# A helical minibinder against a DinB-like protein

The surface covered by the binder was mostly helical, with exposed hydrophobic side chains among charged and polar ones and a few loop residues along its edge. It belonged to a DinB-like domain-containing protein from Chloroflexota, and the sequence used may be a single domain of that protein. All structures and effects described here were computed, and none rested on a binding measurement.

Target sequence: MDTIFMRQRQISQLEKDIAVARFIVDAAGPDAMRTYRDGGDGWTALEALCHLRDFEEIFIARATVTLEEDNGSLPRPNPDELAIEKHYNDDDPQAVLDEWQQYRDQYLALVRSLGDDEAIWERVAIHPISGPLSLNQQIVMLVWHVTNHLEQMTRTLTEKCI

Starting design, a minibinder of 85 residues: NDDELLELAKEFLNEVIFVIIEFLELKIDINEDDPDEVSELLDLFDEAFEVYNSYDDEDPEEYIEKAKELYEDAREIMEKFEDYI

The predicted pose of the binder on its target:
Amino acid sequence: MDTIFMRQRQISQLEKDIAVARFIVDAAGPDAMRTYRDGGDGWTALEALCHLRDFEEIFIARATVTLEEDNGSLPRPNPDELAIEKHYNDDDPQAVLDEWQQYRDQYLALVRSLGDDEAIWERVAIHPISGPLSLNQQIVMLVWHVTNHLEQMTRTLTEKCI
Amino acid sequence: NDDELLELAKEFLNEVIFVIIEFLELKIDINEDDPDEVSELLDLFDEAFEVYNSYDDEDPEEYIEKAKELYEDAREIMEKFEDYI
């Protein structure tokens, strides 16, 4: 497929997906967001939401490394350790959404500034698990990452395991 | 109004399926030396590609149902790859 066409669709998804998350949060309410756990012992929907916010900042850092360093090292903090260390389940879901939107606006401003120069988009940095990833591949990972966790949040909220 | 909402849902799910296809291509490329992983990813890729290509031929309700089925088939496999994010 044409990478420019695909990138335009990915950017369109990133313009819409936080609004979907906001709808989920508004429909569920804060008590449900922090109560039910994926499969009973996994993350709450609030923990997944905080993870999405914090990894948005990580994807900004990844794009920055990819632009500034040849084969630079991509950050990948441990998500479960972050959730515990930052007490994700104590956060305010509306504040988390607002913070995530602020990071998203930064990410979109960065990627829009690059235009369609494929030499830039084919720059590579090294993910600790996946190995070499181009900037083209990183934006795909972000879109999928959000889609996957929105599904997790919806399933957690509808199955209502404690 | 309901017809407009169904068309919007169909359009949104087509974009999600496109993302699934791109992510699967990425994972097939990364795992090319593991034949069991590649086989699972190719099966899901073929299903996703079939649904994606049916967009113009399906009314919104049929497309939405196929897209939901695809996502349910994808979930277990895609959870394996969360560590890769």

The binder's first helix ran from the target's Met6 and Arg9, across Val143 and Trp144, to Gln137. Its third helix lay against the target's Trp144, Glu151 and Arg155, and its C-terminal residues reached the loops bearing Arg76 and His127. Each candidate was made from the best design so far and compared with it.

## The Trp144 surface and the binder's C-terminal region

Candidate 1 combined I20M, D83P and I85L. The binder's Ile20 had only grazed the target's Trp144, and the backbone of Asp83 had hydrogen-bonded to the target's Arg76. The terminal Ile85 had rested against the target's Phe59, Met141 and His145, with backbone hydrogen bonds to Arg62 and His127.

Predicted binding was much weaker, and the starting design was kept. No reliable bound arrangement emerged, so new contacts could not be assigned. Proline restricts the backbone and leucine branches differently from isoleucine, so either might have disturbed the terminus, but their effects were not separated.

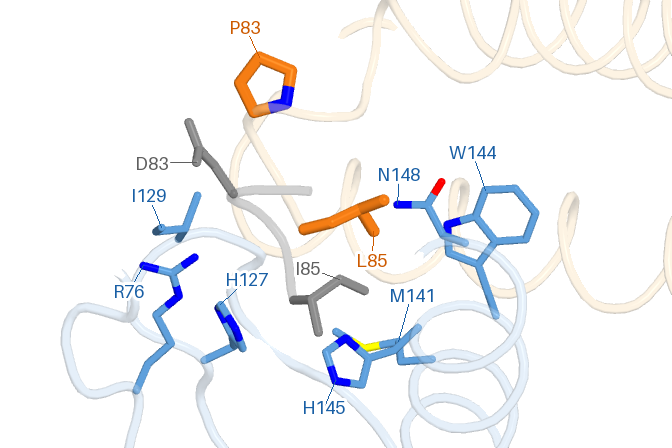
I85L and D83P are overlaid on the earlier design's pose near the target's Arg76, His127, Met141 and His145, with old side chains in gray, new ones in orange and target residues in blue. Only one of the repeated predictions is pictured each time, with dashes for its possible hydrogen bonds; a bond that most other predictions lack is treated as absent in the text.

Candidate 2 carried I20M, I30M and M78I. The binder's Ile20 and Ile30, in the first helix, had lightly brushed the target's Trp144 and Ser130, respectively. Met78, in the third helix, had packed against Trp144.

Predicted affinity increased greatly, and this became the best design so far. Met20 and Ile78 both lay against the target's Trp144, while Met30 reached Ser130 and Leu133. The binder's Val19 also gained the target's Thr147, although its Tyr52 lost a hydrogen bond to Arg9 and its Glu79 a salt bridge to Arg155. Methionine's longer reach may have closed gaps, but no single mutation could be credited. Evidently I20M need not have been the problem in candidate 1.

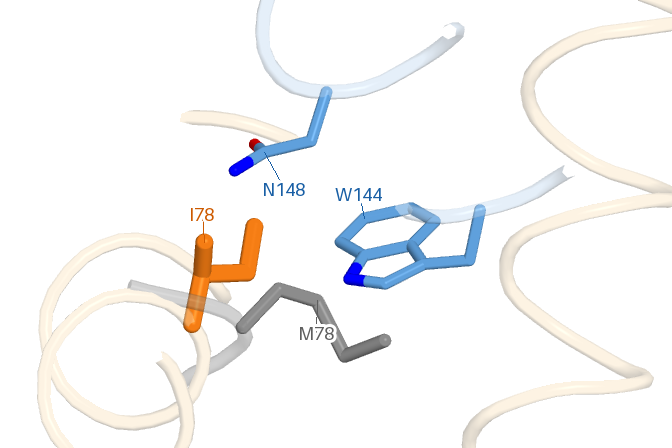
M78I is shown beside the target's Trp144 and Asn148.

Candidate 3 made one change in the third helix, Y71H. The binder's tyrosine had packed against the target's Trp144 and Glu151 and hydrogen-bonded to Asn148.

The mutation was expected to hurt binding badly and was set aside. Histidine retained only the contact with Glu151, and the binder's Met30 lost touch with the target's Leu133. In this setting, the smaller ring probably could not span the surface that tyrosine had covered.

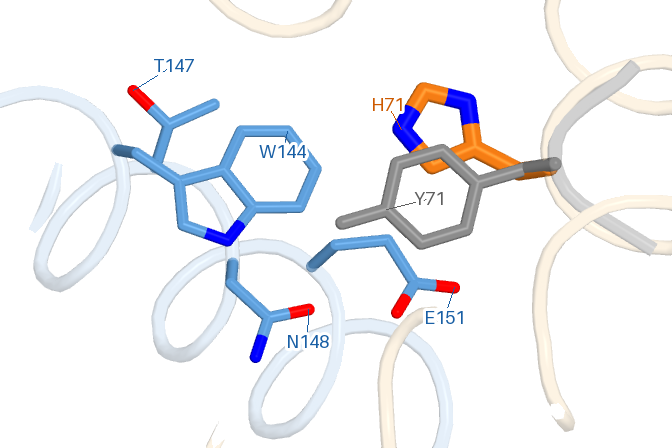
Y71H is shown with the target's Trp144, Thr147, Asn148 and Glu151.

Candidate 4 introduced E15D, E22R and E82Y. In the binder's first helix, Glu15 had formed a salt bridge with the target's Arg9, and Glu22 had touched Met6 and hydrogen-bonded to Gln10. Near the binder's terminus, Glu82 had made a backbone hydrogen bond to the target's Arg76.

Predicted affinity was essentially unchanged, so candidate 2 stayed in place. Asp15 paired with the target's Arg9 and Lys16, Arg22 lay against Met6 and Val140, and Tyr82 met His149. The binder's Tyr52 regained its bond to Arg9, while its Met30 lost Leu133. Gains and losses may have cancelled.

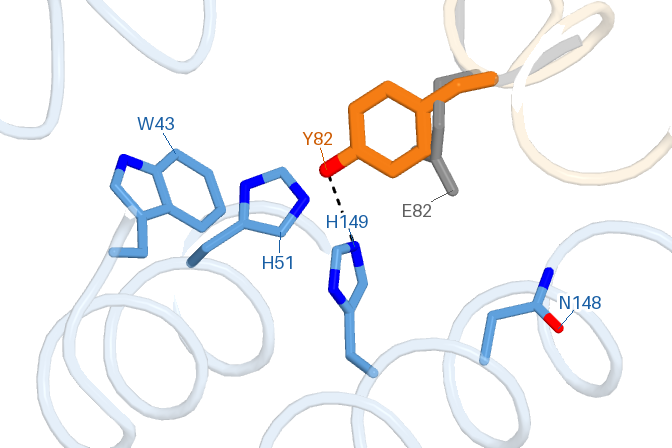
E82Y is shown among the target's Trp43, His51, Asn148 and His149.

## The first helix, from the target's Met6 to Gln137

In candidate 5, the mutations were E22P, Y71L and I78T. The binder's Glu22 had contacted the target's Met6 and Gln10, Tyr71 had engaged Trp144, Asn148 and Glu151, and Ile78 had leaned on Trp144.

Together they were expected to reduce affinity sharply, and none was kept. Pro22 touched the target's Val140, Leu71 found no stable partner, and Thr78 both packed against and hydrogen-bonded to Trp144. Contacts shifted along the first helix: the binder's Phe18 gained the target's Phe5 and Gln10, but its Phe12 lost Val20 and its Glu15 lost Arg9. Proline lacks the amide hydrogen that a helix needs, so distortion was plausible, though the other mutations could also have contributed.

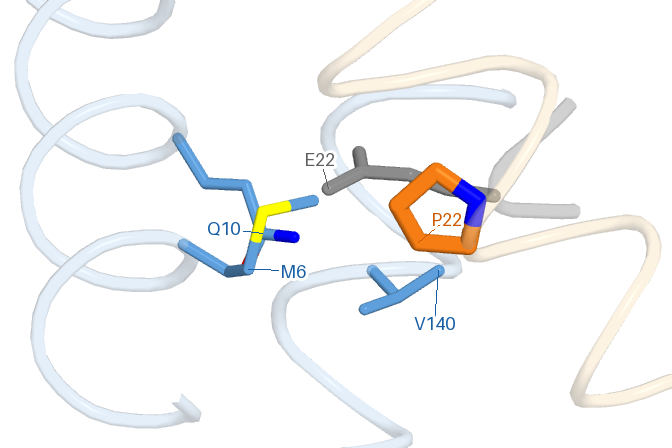
E22P is shown near the target's Met6, Gln10 and Val140.

Candidate 6 altered the first helix with E15L, V16A and E22A. The binder's Glu15 had paired with the target's Arg9, Val16 had rested on Thr147, and Glu22 had met Met6 and Gln10.

Predicted binding became far weaker, and the candidate was discarded. The complex could not be modelled with confidence. Removing both carboxylates near a basic patch while trimming a packing side chain may have left too little to locate the helix.

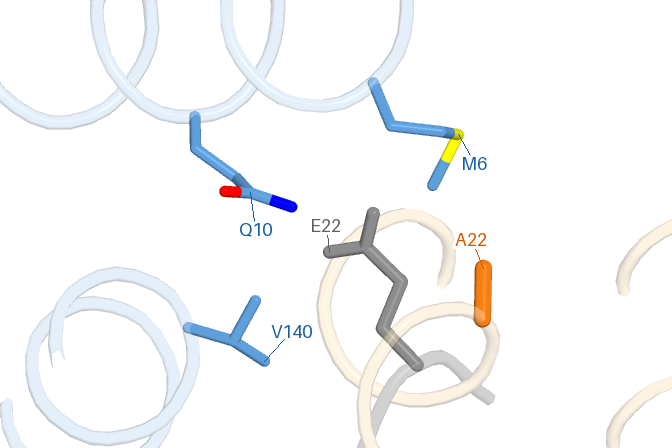
E22A is shown with the target's Met6, Gln10 and Val140.

Candidate 7 contained only L26I, at a first-helix position where the binder's leucine had packed against the target's Gln137.

Predicted affinity decreased, and leucine was retained. Isoleucine touched both Gln137 and Val140, but the binder's Val19 lost the target's Thr147, and its Tyr71 lost the bond to Asn148. Branching closer to the backbone may have nudged the helix, so that a local gain cost contacts farther away.

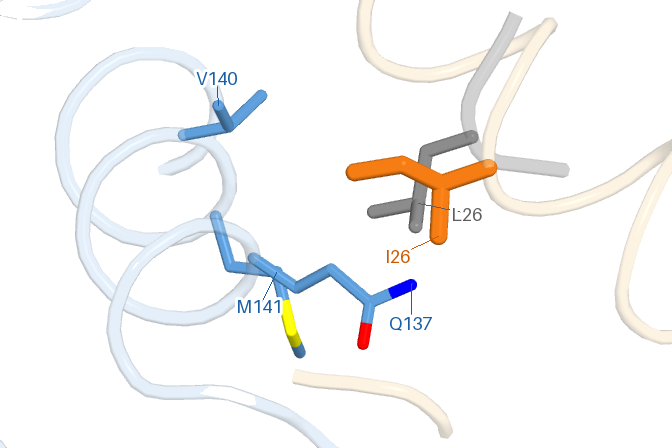
L26I is shown beside the target's Gln137, Val140 and Met141.

Candidate 8 shortened neighboring first-helix side chains through I17V and V19A. The binder's Ile17 had made no lasting contact with the target, whereas Val19 had sat against Val143, Trp144 and Thr147.

Predicted binding stayed about the same, and the mutations were not adopted. Val17 likewise had no steady partner, and Ala19 kept only Trp144. The contacts did not explain why this loss of packing cost so little.

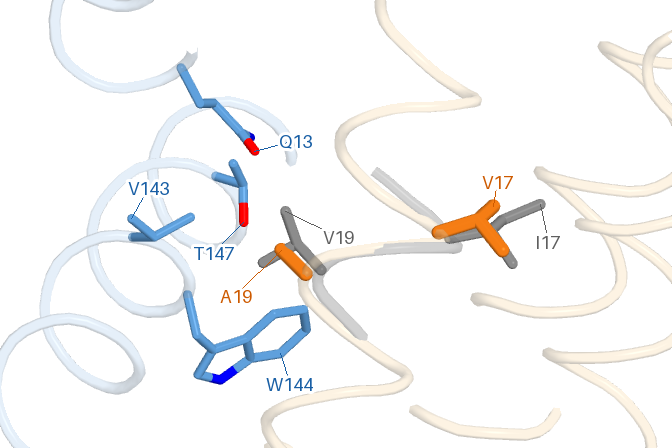
V19A and I17V are shown with the target's Gln13, Val143, Trp144 and Thr147.

Candidate 9 carried E22F alone, replacing the binder glutamate that had touched the target's Met6 and hydrogen-bonded to Gln10.

A large decrease in affinity was predicted, so glutamate stayed. No dependable pose was obtained. Since arginine had been tolerated in candidate 4, negative charge seemed dispensable here. The position more likely suited a long, flexible, polar side chain than a rigid hydrophobic ring.

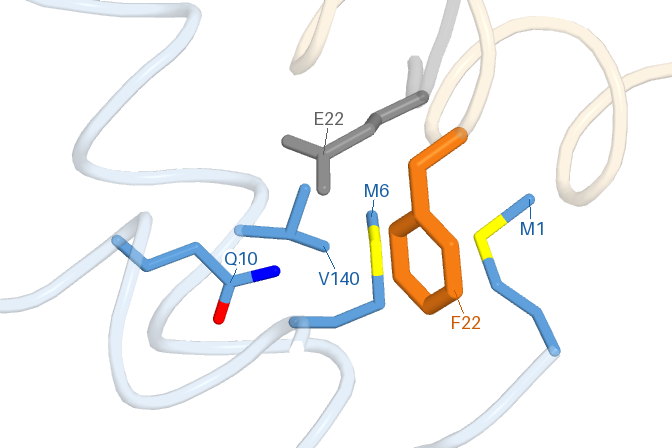
E22F is shown near the target's Met1, Met6, Gln10 and Val140.

Candidate 10 brought together E22V, L26N and E82Q. The binder's Glu22 had contacted the target's Met6 and Gln10, Leu26 had packed against Gln137, and the backbone of Glu82 had bonded to Arg76.

These mutations were expected to hurt considerably and were dropped. The binder's placement was too uncertain to assign contacts. Valine and asparagine are both poorer helix formers than the residues they replaced, and they reversed the polarity at their positions, but the cause could not be isolated.

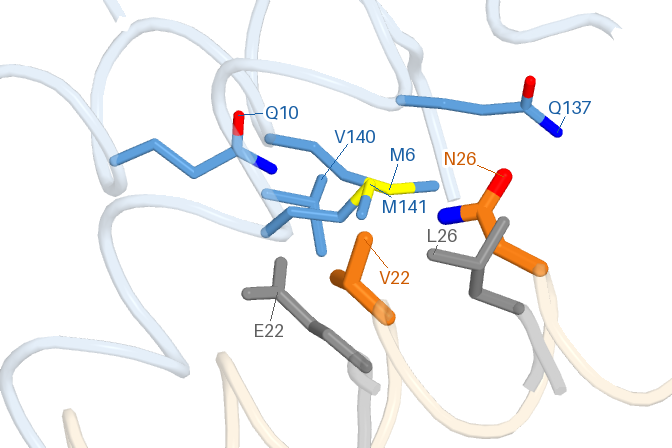
E22V and L26N are shown with the target's Met6, Gln10, Gln137, Val140 and Met141.

## The hydrophobic center and the bordering loops

Candidate 11 paired M20Y with I85V. The binder's Met20 had lain against the target's Trp144. Ile85 had nestled among the target's Phe59, Met141 and His145 while its backbone bonded to Arg62 and His127.

Predicted affinity fell steeply, leaving candidate 2 as the best design so far. There was no trustworthy model of the complex. Tyrosine might have crowded Trp144, or valine might have underfilled the terminal pocket.

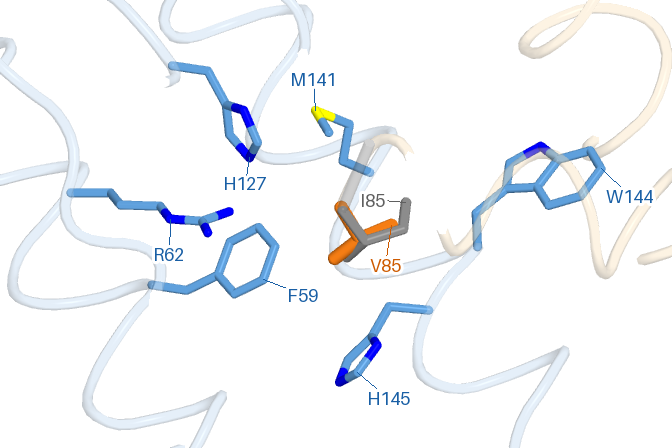
I85V is shown among the target's Phe59, Arg62, His127, Met141, Trp144 and His145.

Candidate 12 made the first-helix mutations F18Y and M30L. The binder's Phe18 had packed against the target's Met6 and Arg9, and Met30 against Ser130 and Leu133.

Much weaker binding was predicted, and neither was carried forward. The model settled on no convincing arrangement. An added hydroxyl may have been awkward to bury, or leucine may have lacked methionine's reach; either explanation remained tentative.

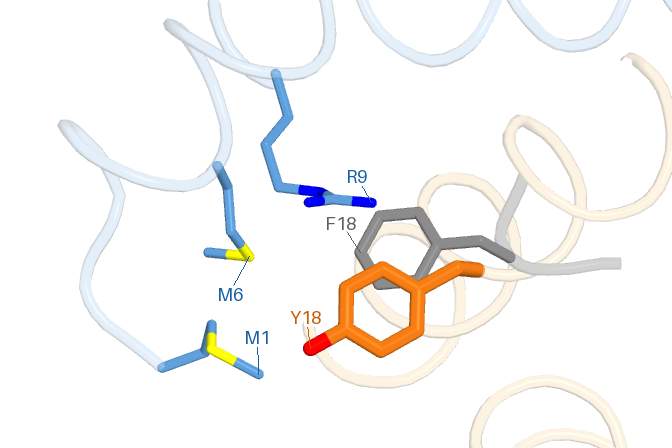
F18Y is shown beside the target's Met1, Met6 and Arg9.

Candidate 13 combined Y71H and Y84A. The binder's Tyr71 had engaged the target's Trp144, Asn148 and Glu151. Tyr84 had covered the target's Ile129 and Ser130, with backbone hydrogen bonds to His127 and Ser130.

The pair was expected to enhance affinity greatly and gave the new best design so far. His71 hydrogen-bonded to the target's Arg155, and Ala84 preserved the backbone bonds without the side-chain packing. The binder's Phe12 gained the target's Leu150, Glu151 and Thr154. Meanwhile, its Phe18 lost Met6, its Met30 lost Ser130, and its Arg75 lost a salt bridge to Glu151.

This candidate differed from candidate 3 only by Y84A, so alanine made the difference when His71 was present. Removing the bulky ring may have let the binder settle differently. Whether Y84A would have helped alone was not tested.

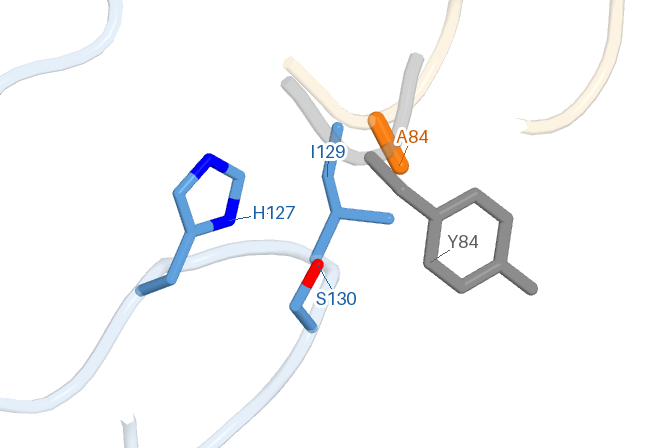
Y84A is shown with the target's His127, Ile129 and Ser130.

## The first helix at the target's Val140 and Arg9

Candidate 14 added F23Y to the first helix, where the binder's phenylalanine had packed against the target's Met141 and Trp144.

Predicted binding was stronger, and this became the best design so far. Tyrosine kept both partners and reached Val140, while the binder's Glu82 exchanged a hydrogen bond to the target's His51 for one to Asn148. No hydrogen bond appeared for the new hydroxyl, so the benefit may have come from fuller packing.

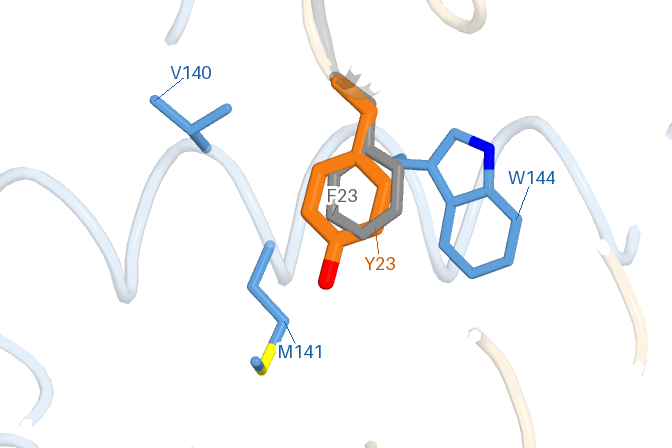
F23Y is shown against the target's Val140, Met141 and Trp144.

Candidate 15 carried E15D and D83P. The binder's Glu15 had formed a salt bridge with the target's Arg9 and had packed against and hydrogen-bonded to Gln13. The backbone of Asp83 had bonded to the target's Arg76.

Predicted affinity decreased substantially, and both mutations were rejected. Asp15 paired with the target's Lys16 instead, while Pro83 kept the backbone bond. The binder's Phe18, Val19 and Met20 gained the target's Met6, Gln13 and Trp144, respectively, but its Phe12 lost Glu151 and Thr154, and its Val16 lost Glu151. The first helix had apparently shifted. Aspartate had been tolerated in candidate 4, whereas this proline had also appeared in candidate 1, casting suspicion on D83P without isolating it.

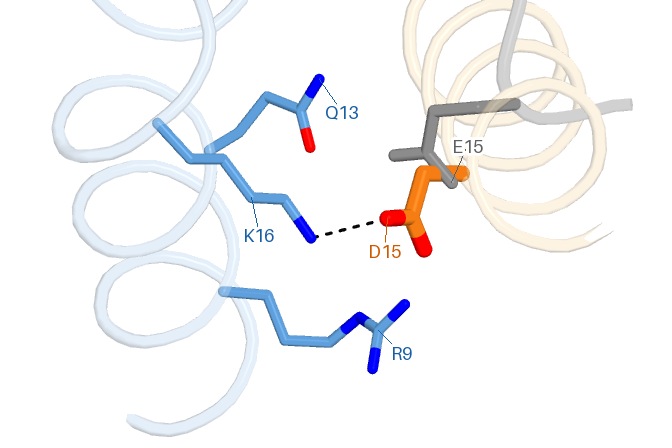
E15D is shown near the target's Arg9, Gln13 and Lys16.

## The whole interface

Candidate 14 was the best overall, carrying I20M, F23Y, I30M, Y71H, M78I and Y84A. Its interface was modelled with confidence, and its predicted binding was far stronger than that of the starting design.

Final sequence: NDDELLELAKEFLNEVIFVMIEYLELKIDMNEDDPDEVSELLDLFDEAFEVYNSYDDEDPEEYIEKAKELHEDAREIIEKFEDAI

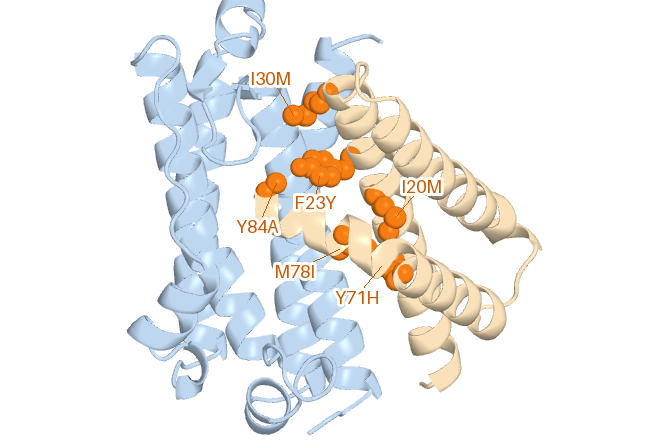
The final complex is shown with the target in pale blue, the binder in pale orange and the side chains that differ from the start as orange spheres.

The predictions favored hydrophobic cover around the target's Trp144, supplied chiefly by the binder's Val19, Tyr23, Ile78, Phe81 and Ile85, although position 19 tolerated alanine. Along the binder's first helix, they favored tyrosine over phenylalanine at 23 and leucine over isoleucine at 26. The binder's Phe12 and Met30 extended the packing to the target's Leu150 and Leu133. Near the target's Arg9, the preferred pattern was an acid at binder position 15, phenylalanine at 18 and a long polar side chain at 22.

At the binder's terminus, the predictions favored backbone hydrogen bonds to the target's Arg62, Arg76, His127 and Ser130, with a small residue at 84 and isoleucine at 85. They argued against phenylalanine at 22 and against histidine at 71 while Tyr84 remained. Proline at 22 or 83 and replacements for Ile85 also appeared best avoided, though these were tested only alongside other mutations.